Designing a minibinder against a DUF7768 domain-containing protein

Our target is a DUF7768 domain-containing protein from Actinomycetes: MKTRKPQWFEPDIQARLDATERARVVYICSPYSGDTRRNTHLASCYARHALEEGYTPIASHLLLPQFMDEETEREKALTQATILLSLCDEIWIFGHLTEGMVAEWKAALALGIEVRTFATFNTVAPDGHEIVGIQETTPPANGFVPCEGCEECQGGEAK

Our starting binder is this: PSFEASLERLVEEYGVEESKPDDYEPDIDALEELFPSYSLLFESAKEDGPEMMKRVINYFLFN

Predicted structure:
């Protein structure tokens, strides 16, 4: 009678299988419509950020366009994105809200999926490529929207 | 008003203490005033109805 998993894999394979028990899978929620080329690049930056933080990212905007046409298959693409979201532990919301992102945020709330929000700052590296600054925001806990560190926002009232 | 003053008003109106009565009904319009960058979410929740409004409000107050 077996009381534990059989040890029939090489040690490096077994280590990768064990990692699945601790994995946190995060859904990357970001703009897509409009400048889809730039938004695809930004989505890859956001997914990379999650990976570097030790999470496993799922970015529907990097996956679904490989085999779907969002315009002619919009409802089907929305359904697939929602199914992908349902497999995640968290949703990470990057940048300015769009109607599509609001729909995914509401879906996450209905599914009981943890929501985290991130401000983004776009800049240009010395070699000319775009760099994305990313900072997690905590609007529910503190209600503070990140500002550029000005003392007026922290010390003054508008009155 | 300043961000900090708006936060203090929200705490005073919706929940200074963790054990709020079950019949407490926060005002989503007050949340929208405090967090205008999330206005699209708040307006969308209002269109969906009371259950989604409650989920959105609870996220901003307690998460």
């Amino acid at each position: 009678m077996k009381t534990r998993k059989p040890q029939w894999f090489e040690p490096d394979i077994q280590a990768r299988l064990d990692a699945t028990e601790r994995a946190r899978v995060v859904y990357i929620c970001s703009p897509y419509s409009g400048d889809t080329r730039r938004n695809t690049h930004l989505a890859s930056c956001y997914a990379r950020h999650a990976l570097e933080e030790g999470y496993t990212p799922i970015a529907s905007h990097l996956l679904l366009p490989q085999f779907m046409d969002e315009e002619t298959e919009r409802e089907k693409a929305l359904t697939q994105a929602t199914i992908l979201l349902s497999l995640c532990d968290e949703i990470w919301i990057f940048g300015h809200l769009t109607e599509g992102m609001v729909a995914e945020w509401k879906a996450a709330l209905a599914l009981g999926i943890e929501v985290r929000t991130f401000a983004t700052f776009n800049t240009v590296a010395p070699d000319g490529h775009e760099i994305v600054g990313i900072q997690e925001t905590t609007p529910p806990a503190n209600g503070f929207v990140p500002c550029e560190g000005c003392e007026e926002c922290q010390g003054g009232e508008a009155k | 008003p300043s961000f900090e003053a708006s936060l203090e008003r929200l705490v005073e109106e919706y929940g200074v203490e963790e054990s709020k009565p079950d019949d407490y009904e926060p005002d989503i319009d007050a949340l929208e005033e405090l967090f205008p960058s999330y206005s699209l979410l708040f307006e969308s929740a209002k269109e969906d109805g009371p259950e989604m409004m409650k989920r959105v409000i609870n996220y901003f107050l307690f998460n």

Every structure and binding outcome here is a computed prediction, and none is measured.

We begin by changing the binder's A to L at position 5 and F to L at position 60. A5 has no lasting contact with the target, while F60 rests on target W105. When you put these mutations in, predicted affinity falls sharply, and the mutant has no reliable docking position. Losing the aromatic ring against W105 is a plausible cause, though we cannot separate the two changes.

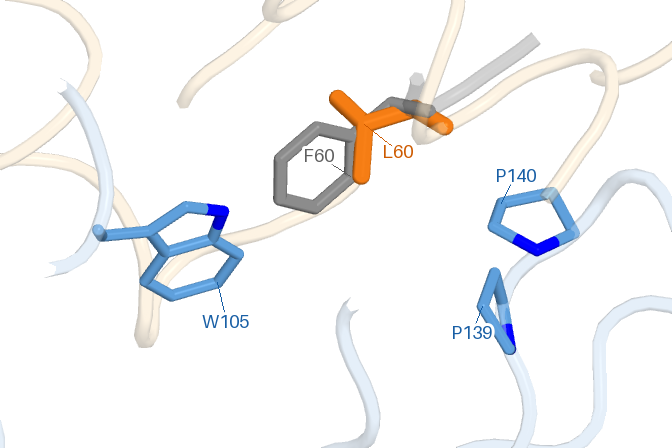
F to L at position 60 near target W105, P139 and P140, with the old side chain gray, the new one orange and target residues blue. Dashes in these pictures mark polar contacts in a single prediction; some don't hold up in repeat predictions, and the text doesn't count them.

Back on the starting design, we change E to D at position 4, L to V at 7, L to F at 40 and R to H at 55. The first two have no regular partners, L40 touches target T98, E99 and V102, and R55 touches target L109 and A110. This set seems to diminish predicted affinity greatly. No trustworthy complex emerges, perhaps because of extra bulk at 40 or shorter reach at 55.

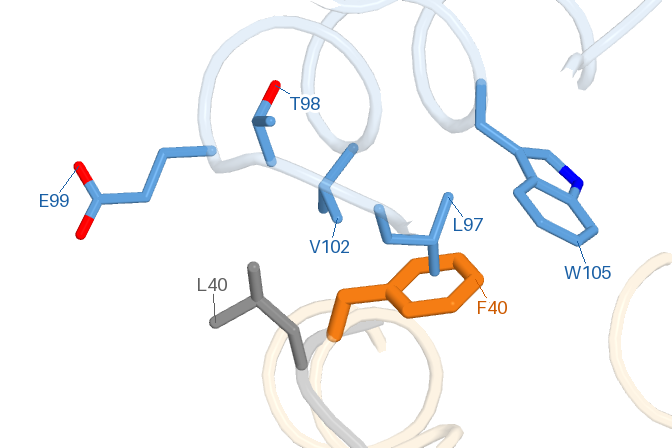
L to F at position 40, overlaid on the earlier pose beside target L97, T98, E99, V102 and W105.

Next come L to I at position 41 and R to N at position 55. L41 sits against target V102 and W105, and R55 against target L109 and A110. The pair appears highly detrimental to modelled binding, leaving the binder's placement uncertain. Isoleucine branches closer to the backbone than leucine, and asparagine is much shorter than arginine, so either could spoil the fit.

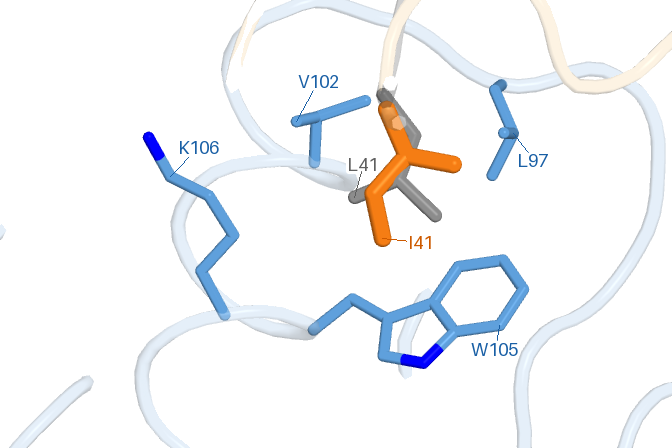
L to I at position 41, with target L97, V102, W105 and K106.

Now take L to K at position 7 and F to M at position 35. L7 has no settled partner, and F35, in a loop, leans on target P139. These mutations leave the predicted hold about as it was, so we keep the starting design. The binder shifts, and neither new residue engages the target steadily, which suggests that the F35 contact is dispensable.

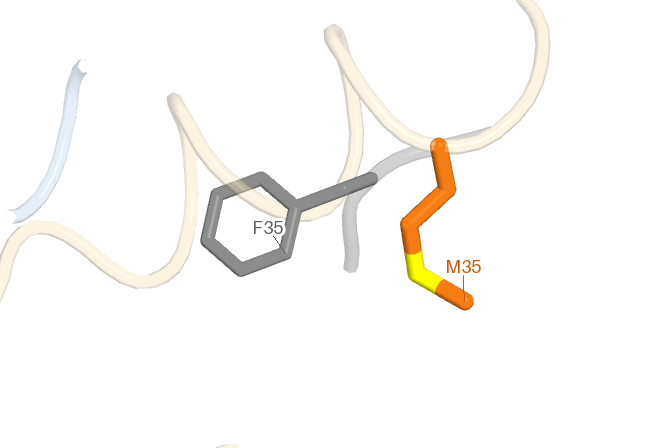
F to M at position 35, with the old binder overlaid on the new pose and no target residue close enough to draw.

Here is a single mutation, R to Y at position 55, where the fourth helix meets target L109 and A110. In the prediction, it badly underperforms the best design so far, and no dependable bound arrangement remains. A rigid ring probably cannot follow the path of the long, flexible arginine.

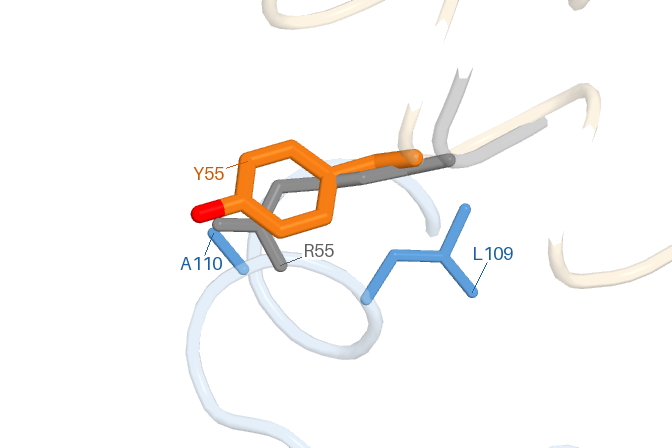
R to Y at position 55, with target L109 and A110.

The next mutant has E to A at position 8, E to N at 13, S to E at 37 and Y to F at 59. Neither glutamate engages the target, and S37 grazes target L97. Y59 touches target W105, L109 and V115, and hydrogen bonds to the V115 backbone. When you put all four in, predicted affinity rises greatly, and this becomes the best design so far.

The binder repositions. F59 keeps W105 and V115, gives up L109 and the hydrogen bond, and gains target T117, T138 and P139. Elsewhere, binder L7 reaches target F144, binder M52 reaches target L109, and binder N63 hydrogen bonds to the target's P139 backbone. Removing the hydroxyl may let the ring settle into a largely nonpolar patch. The other three mutations add no contacts of their own, but they could still share the credit.

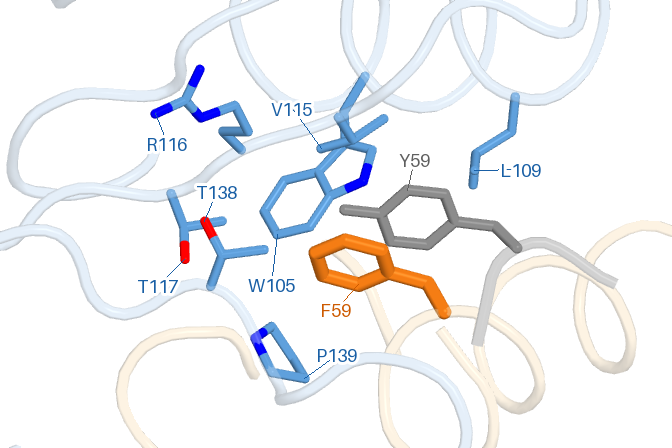
Y to F at position 59, with target W105, L109, V115, T117, T138 and P139.

On this new background, we change V to Y at position 11, E to N at 37, L to F at 41 and V to R at 56. V11 has no regular partner, E37 and V56 just brush target L97 and L109 respectively, and L41 touches target V102 and W105. The set seems to cut predicted affinity severely, with no convincing placement left. Crowding at 41 is one possible cause, and the new charge at 56 is another.

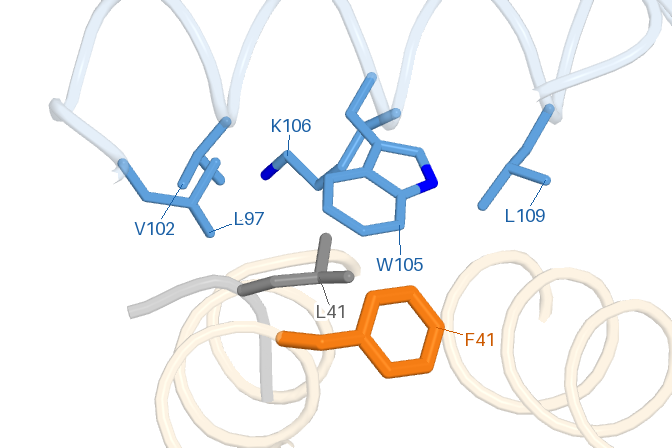
L to F at position 41, overlaid on the earlier pose near target V102, W105 and K106.

Consider Y to M at position 38, a loop residue lying against target L97, W105 and T117. This appears very damaging to computed binding. Methionine keeps L97 and W105 but trades T117 for target F144, and binder N63 loses its hydrogen bond. The broad tyrosine ring may brace the interface in a way that a flexible chain cannot.

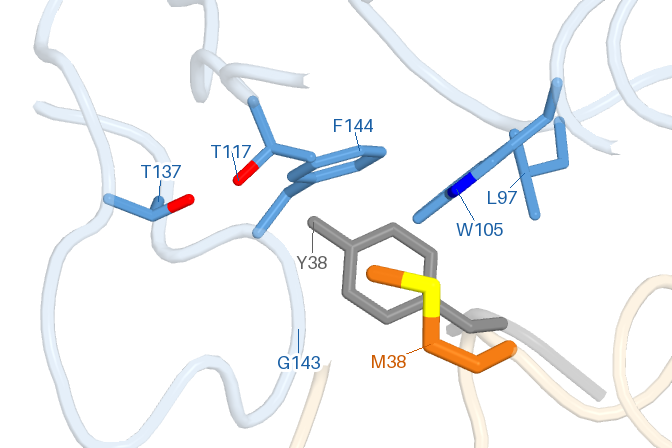
Y to M at position 38, with target L97, W105, T117 and F144.

Now we pair R to W at position 55 with F to L at position 59. R55 touches target L109 and hydrogen bonds to its backbone, while F59 sits among target W105, V115, T117, T138 and P139. The pair leaves the predicted hold much looser, and the binder cannot be placed with confidence. Tryptophan may miss the backbone bond, and leucine may underfill the space left by the ring.

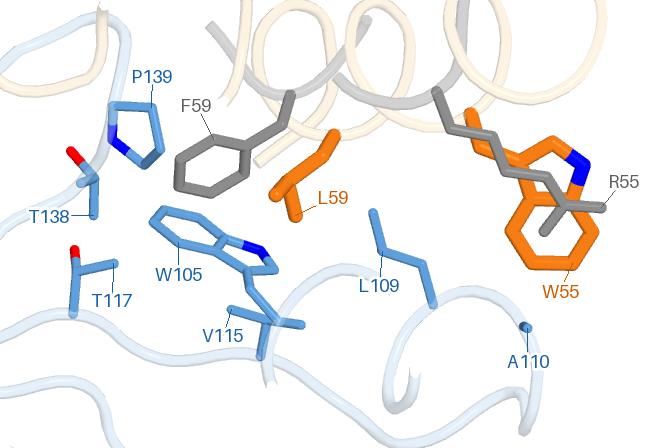
R to W at position 55 and F to L at position 59, with target W105, L109, V115 and P139.

What about L to Y at position 41 alone, where leucine meets target V102 and W105? It is predicted to fall far short of the best design so far, and yields no reliable complex. The likely reason is that this nonpolar site has little room for a large ring with a polar tip.

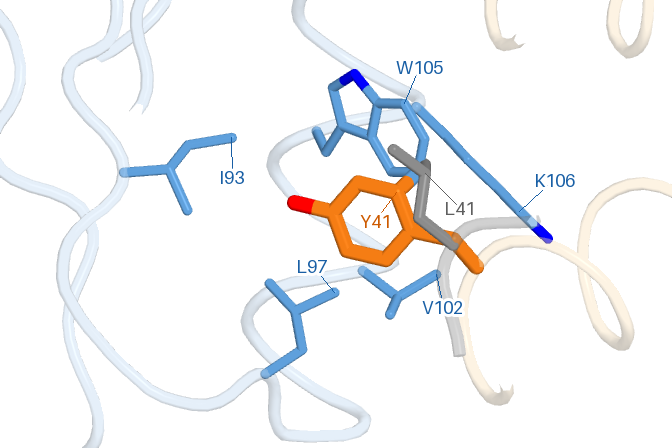
L to Y at position 41, with target I93, L97, V102, W105 and K106.

We turn to P to A at position 26, in the second helix, with no lasting target contact. When you put this in, predicted affinity rises, and we carry it forward. Alanine also stays off the target, but binder R55 gains a contact with target A110. Alanine generally suits a helix better than proline, so the benefit may come through the binder's own fold.

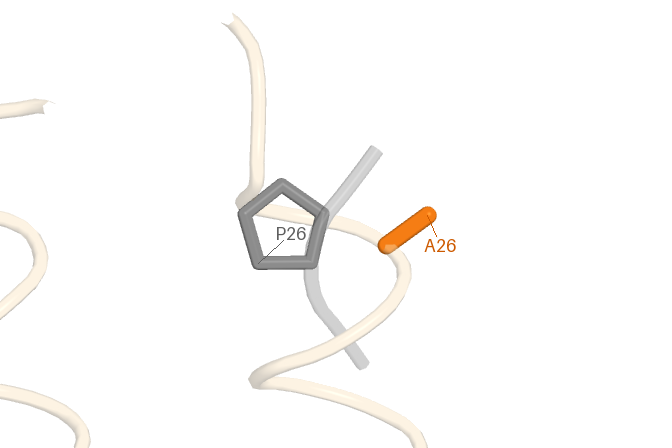
P to A at position 26, with the old binder overlaid on the new pose and no target residue within drawing range.

Next is L to N at position 41, again replacing the leucine against target V102 and W105. This seems to diminish predicted affinity drastically, and the docking becomes uncertain. Asparagine is close to leucine in shape but polar, so I infer that the site needs a greasy side chain as well as a suitable size.

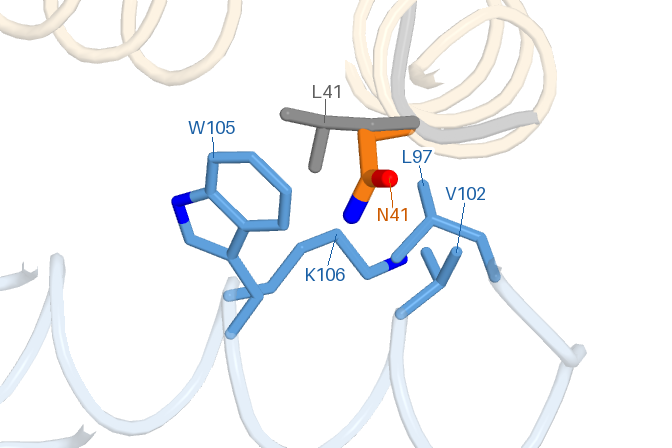
L to N at position 41, overlaid on the earlier pose with target L97, V102, W105 and K106.

In the first helix, we try L to F at position 7, where leucine now touches target G143 and F144. The change appears inconsequential for modelled binding, and leucine stays. Phenylalanine lies on target P140 instead, apparently exchanging one peripheral contact for another of similar worth.

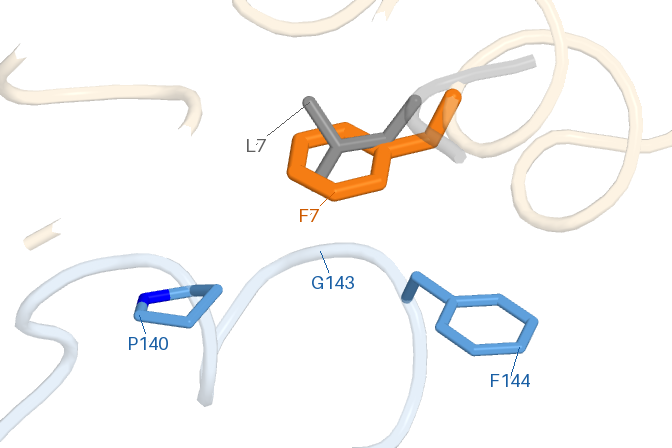
L to F at position 7, with target P140, G143 and F144.

Then comes R to L at position 55. Arginine here touches target L109 and A110 and hydrogen bonds to the L109 backbone. The mutation leaves the predicted grip far looser. The binder moves, leucine lands on target P139, binder Y38 loses target T117, and binder N63 loses its hydrogen bond. Taken with the tyrosine result, this suggests that arginine's reach and polar tip help to position the whole binder.

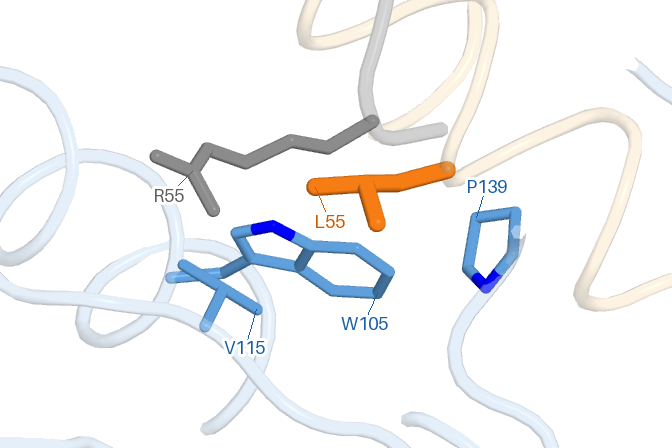
R to L at position 55, with the old binder overlaid on the new pose near target W105, V115 and P139.

Take E to M at position 4, where glutamate now rests on target F144. In predicted binding, this roughly matches the best design so far, and we do not keep it. Methionine rests on F144 too, so charge seems to matter little here.

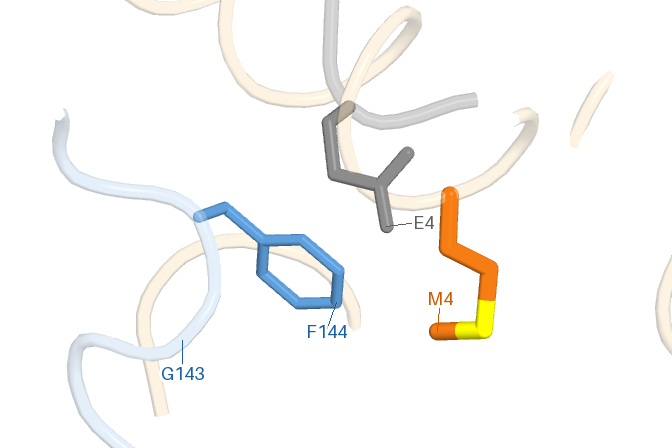
E to M at position 4, with target G143 and F144.

Now we change D to S at position 23, in a loop, and L to I at position 34, in the second helix. Neither has a regular partner on the target. When you put them in, predicted affinity rises, and both join the best design so far. The new residues make no lasting target contacts either, so the contacts do not explain this gain.

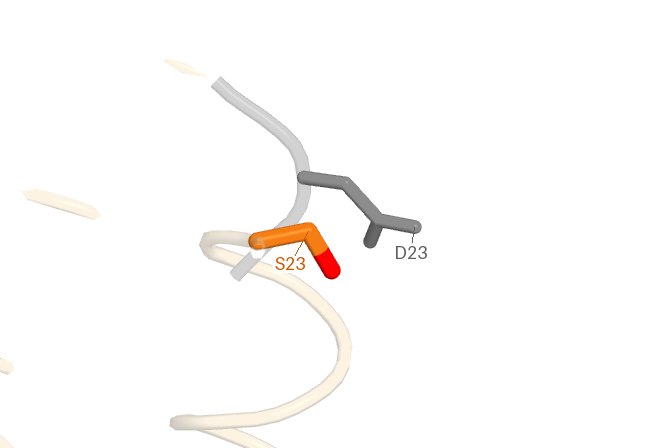
D to S at position 23, with no target residue near enough to draw.

Another mutant combines L to A at position 41, S to T at 44, D to N at 48 and N to L at 63. L41 touches target V102 and W105, S44 hydrogen bonds to target K106, D48 forms a salt bridge with that lysine, and N63 bonds to the target's P139 backbone. Together they seem to weaken predicted affinity greatly, and no credible complex remains. Alanine offers less packing surface, asparagine has no charge and leucine has no polar tip, so several losses may add up.

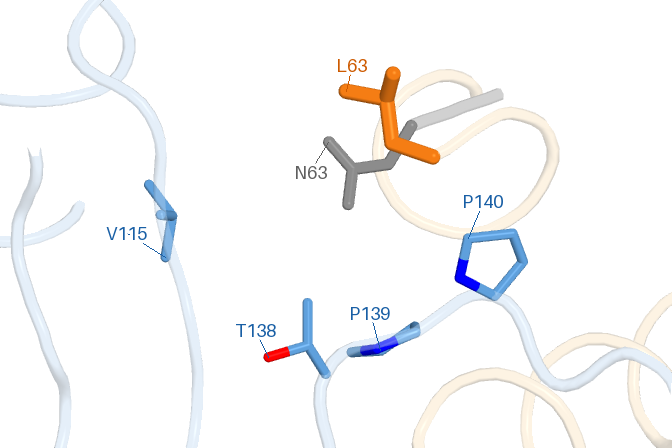
N to L at position 63, overlaid on the earlier pose with target V115, T138, P139 and P140.

We also try Y to M at position 38, L to E at 40, F to W at 60 and L to V at 61. Y38 touches target L97 and W105, L40 touches target L97 and T98, F60 touches target W105 and P139, and L61 skims target P140. The combination appears strongly detrimental to predicted binding, with no well-defined placement. Methionine at 38 is already costly alone, and a charge beside L97 or extra bulk at 60 may compound the damage.

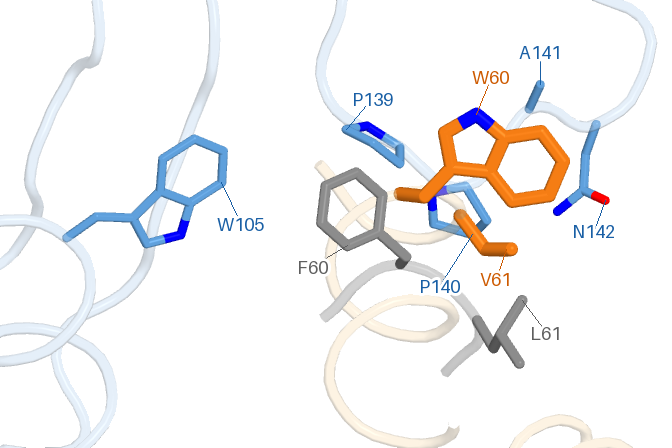
F to W at position 60 and L to V at position 61, overlaid on the earlier pose near target W105, P139 and P140.

The best design overall carries E to A at position 8, E to N at 13, D to S at 23, P to A at 26, L to I at 34, S to E at 37 and Y to F at 59. It is predicted to bind far better than the starting design, through a confidently modelled interface.

Here is its sequence: PSFEASLARLVENYGVEESKPDSYEADIDALEEIFPEYSLLFESAKEDGPEMMKRVINFFLFN

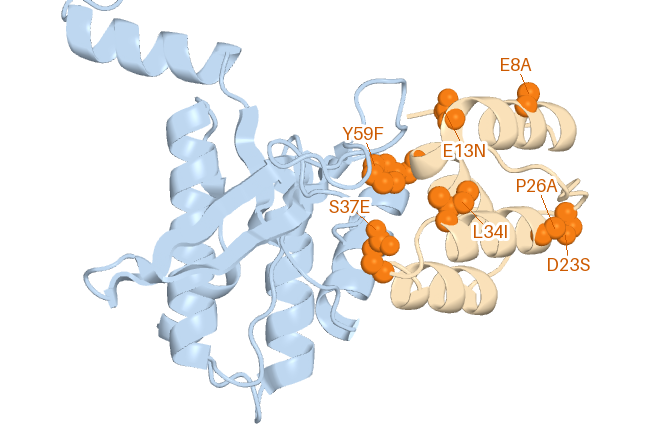
The whole final complex, with the target pale blue, the binder pale orange and side chains that differ from the start as orange spheres.

So what does this target want? The predictions favor a nonpolar cluster around its W105. The binder supplies aromatic rings at 38, 59 and 60, with phenylalanine at 59 also reaching target V115, T117, T138 and P139. Leucine at 41 fits against target V102 and W105, and leucine at 40 covers target L97 and T98.

Around that cluster, the favored design keeps its polar anchors. Binder S44 and D48 bond to target K106, with binder M52 packed alongside, while binder R55 and N63 reach the target backbone at L109 and P139 respectively. Positions 4, 7 and 35 tolerate the changes tried, and mutations away from the interface can help. The predictions argue most clearly against a bulky or polar residue at 41, a ring or a shorter nonpolar chain at 55, and methionine in place of the tyrosine at 38.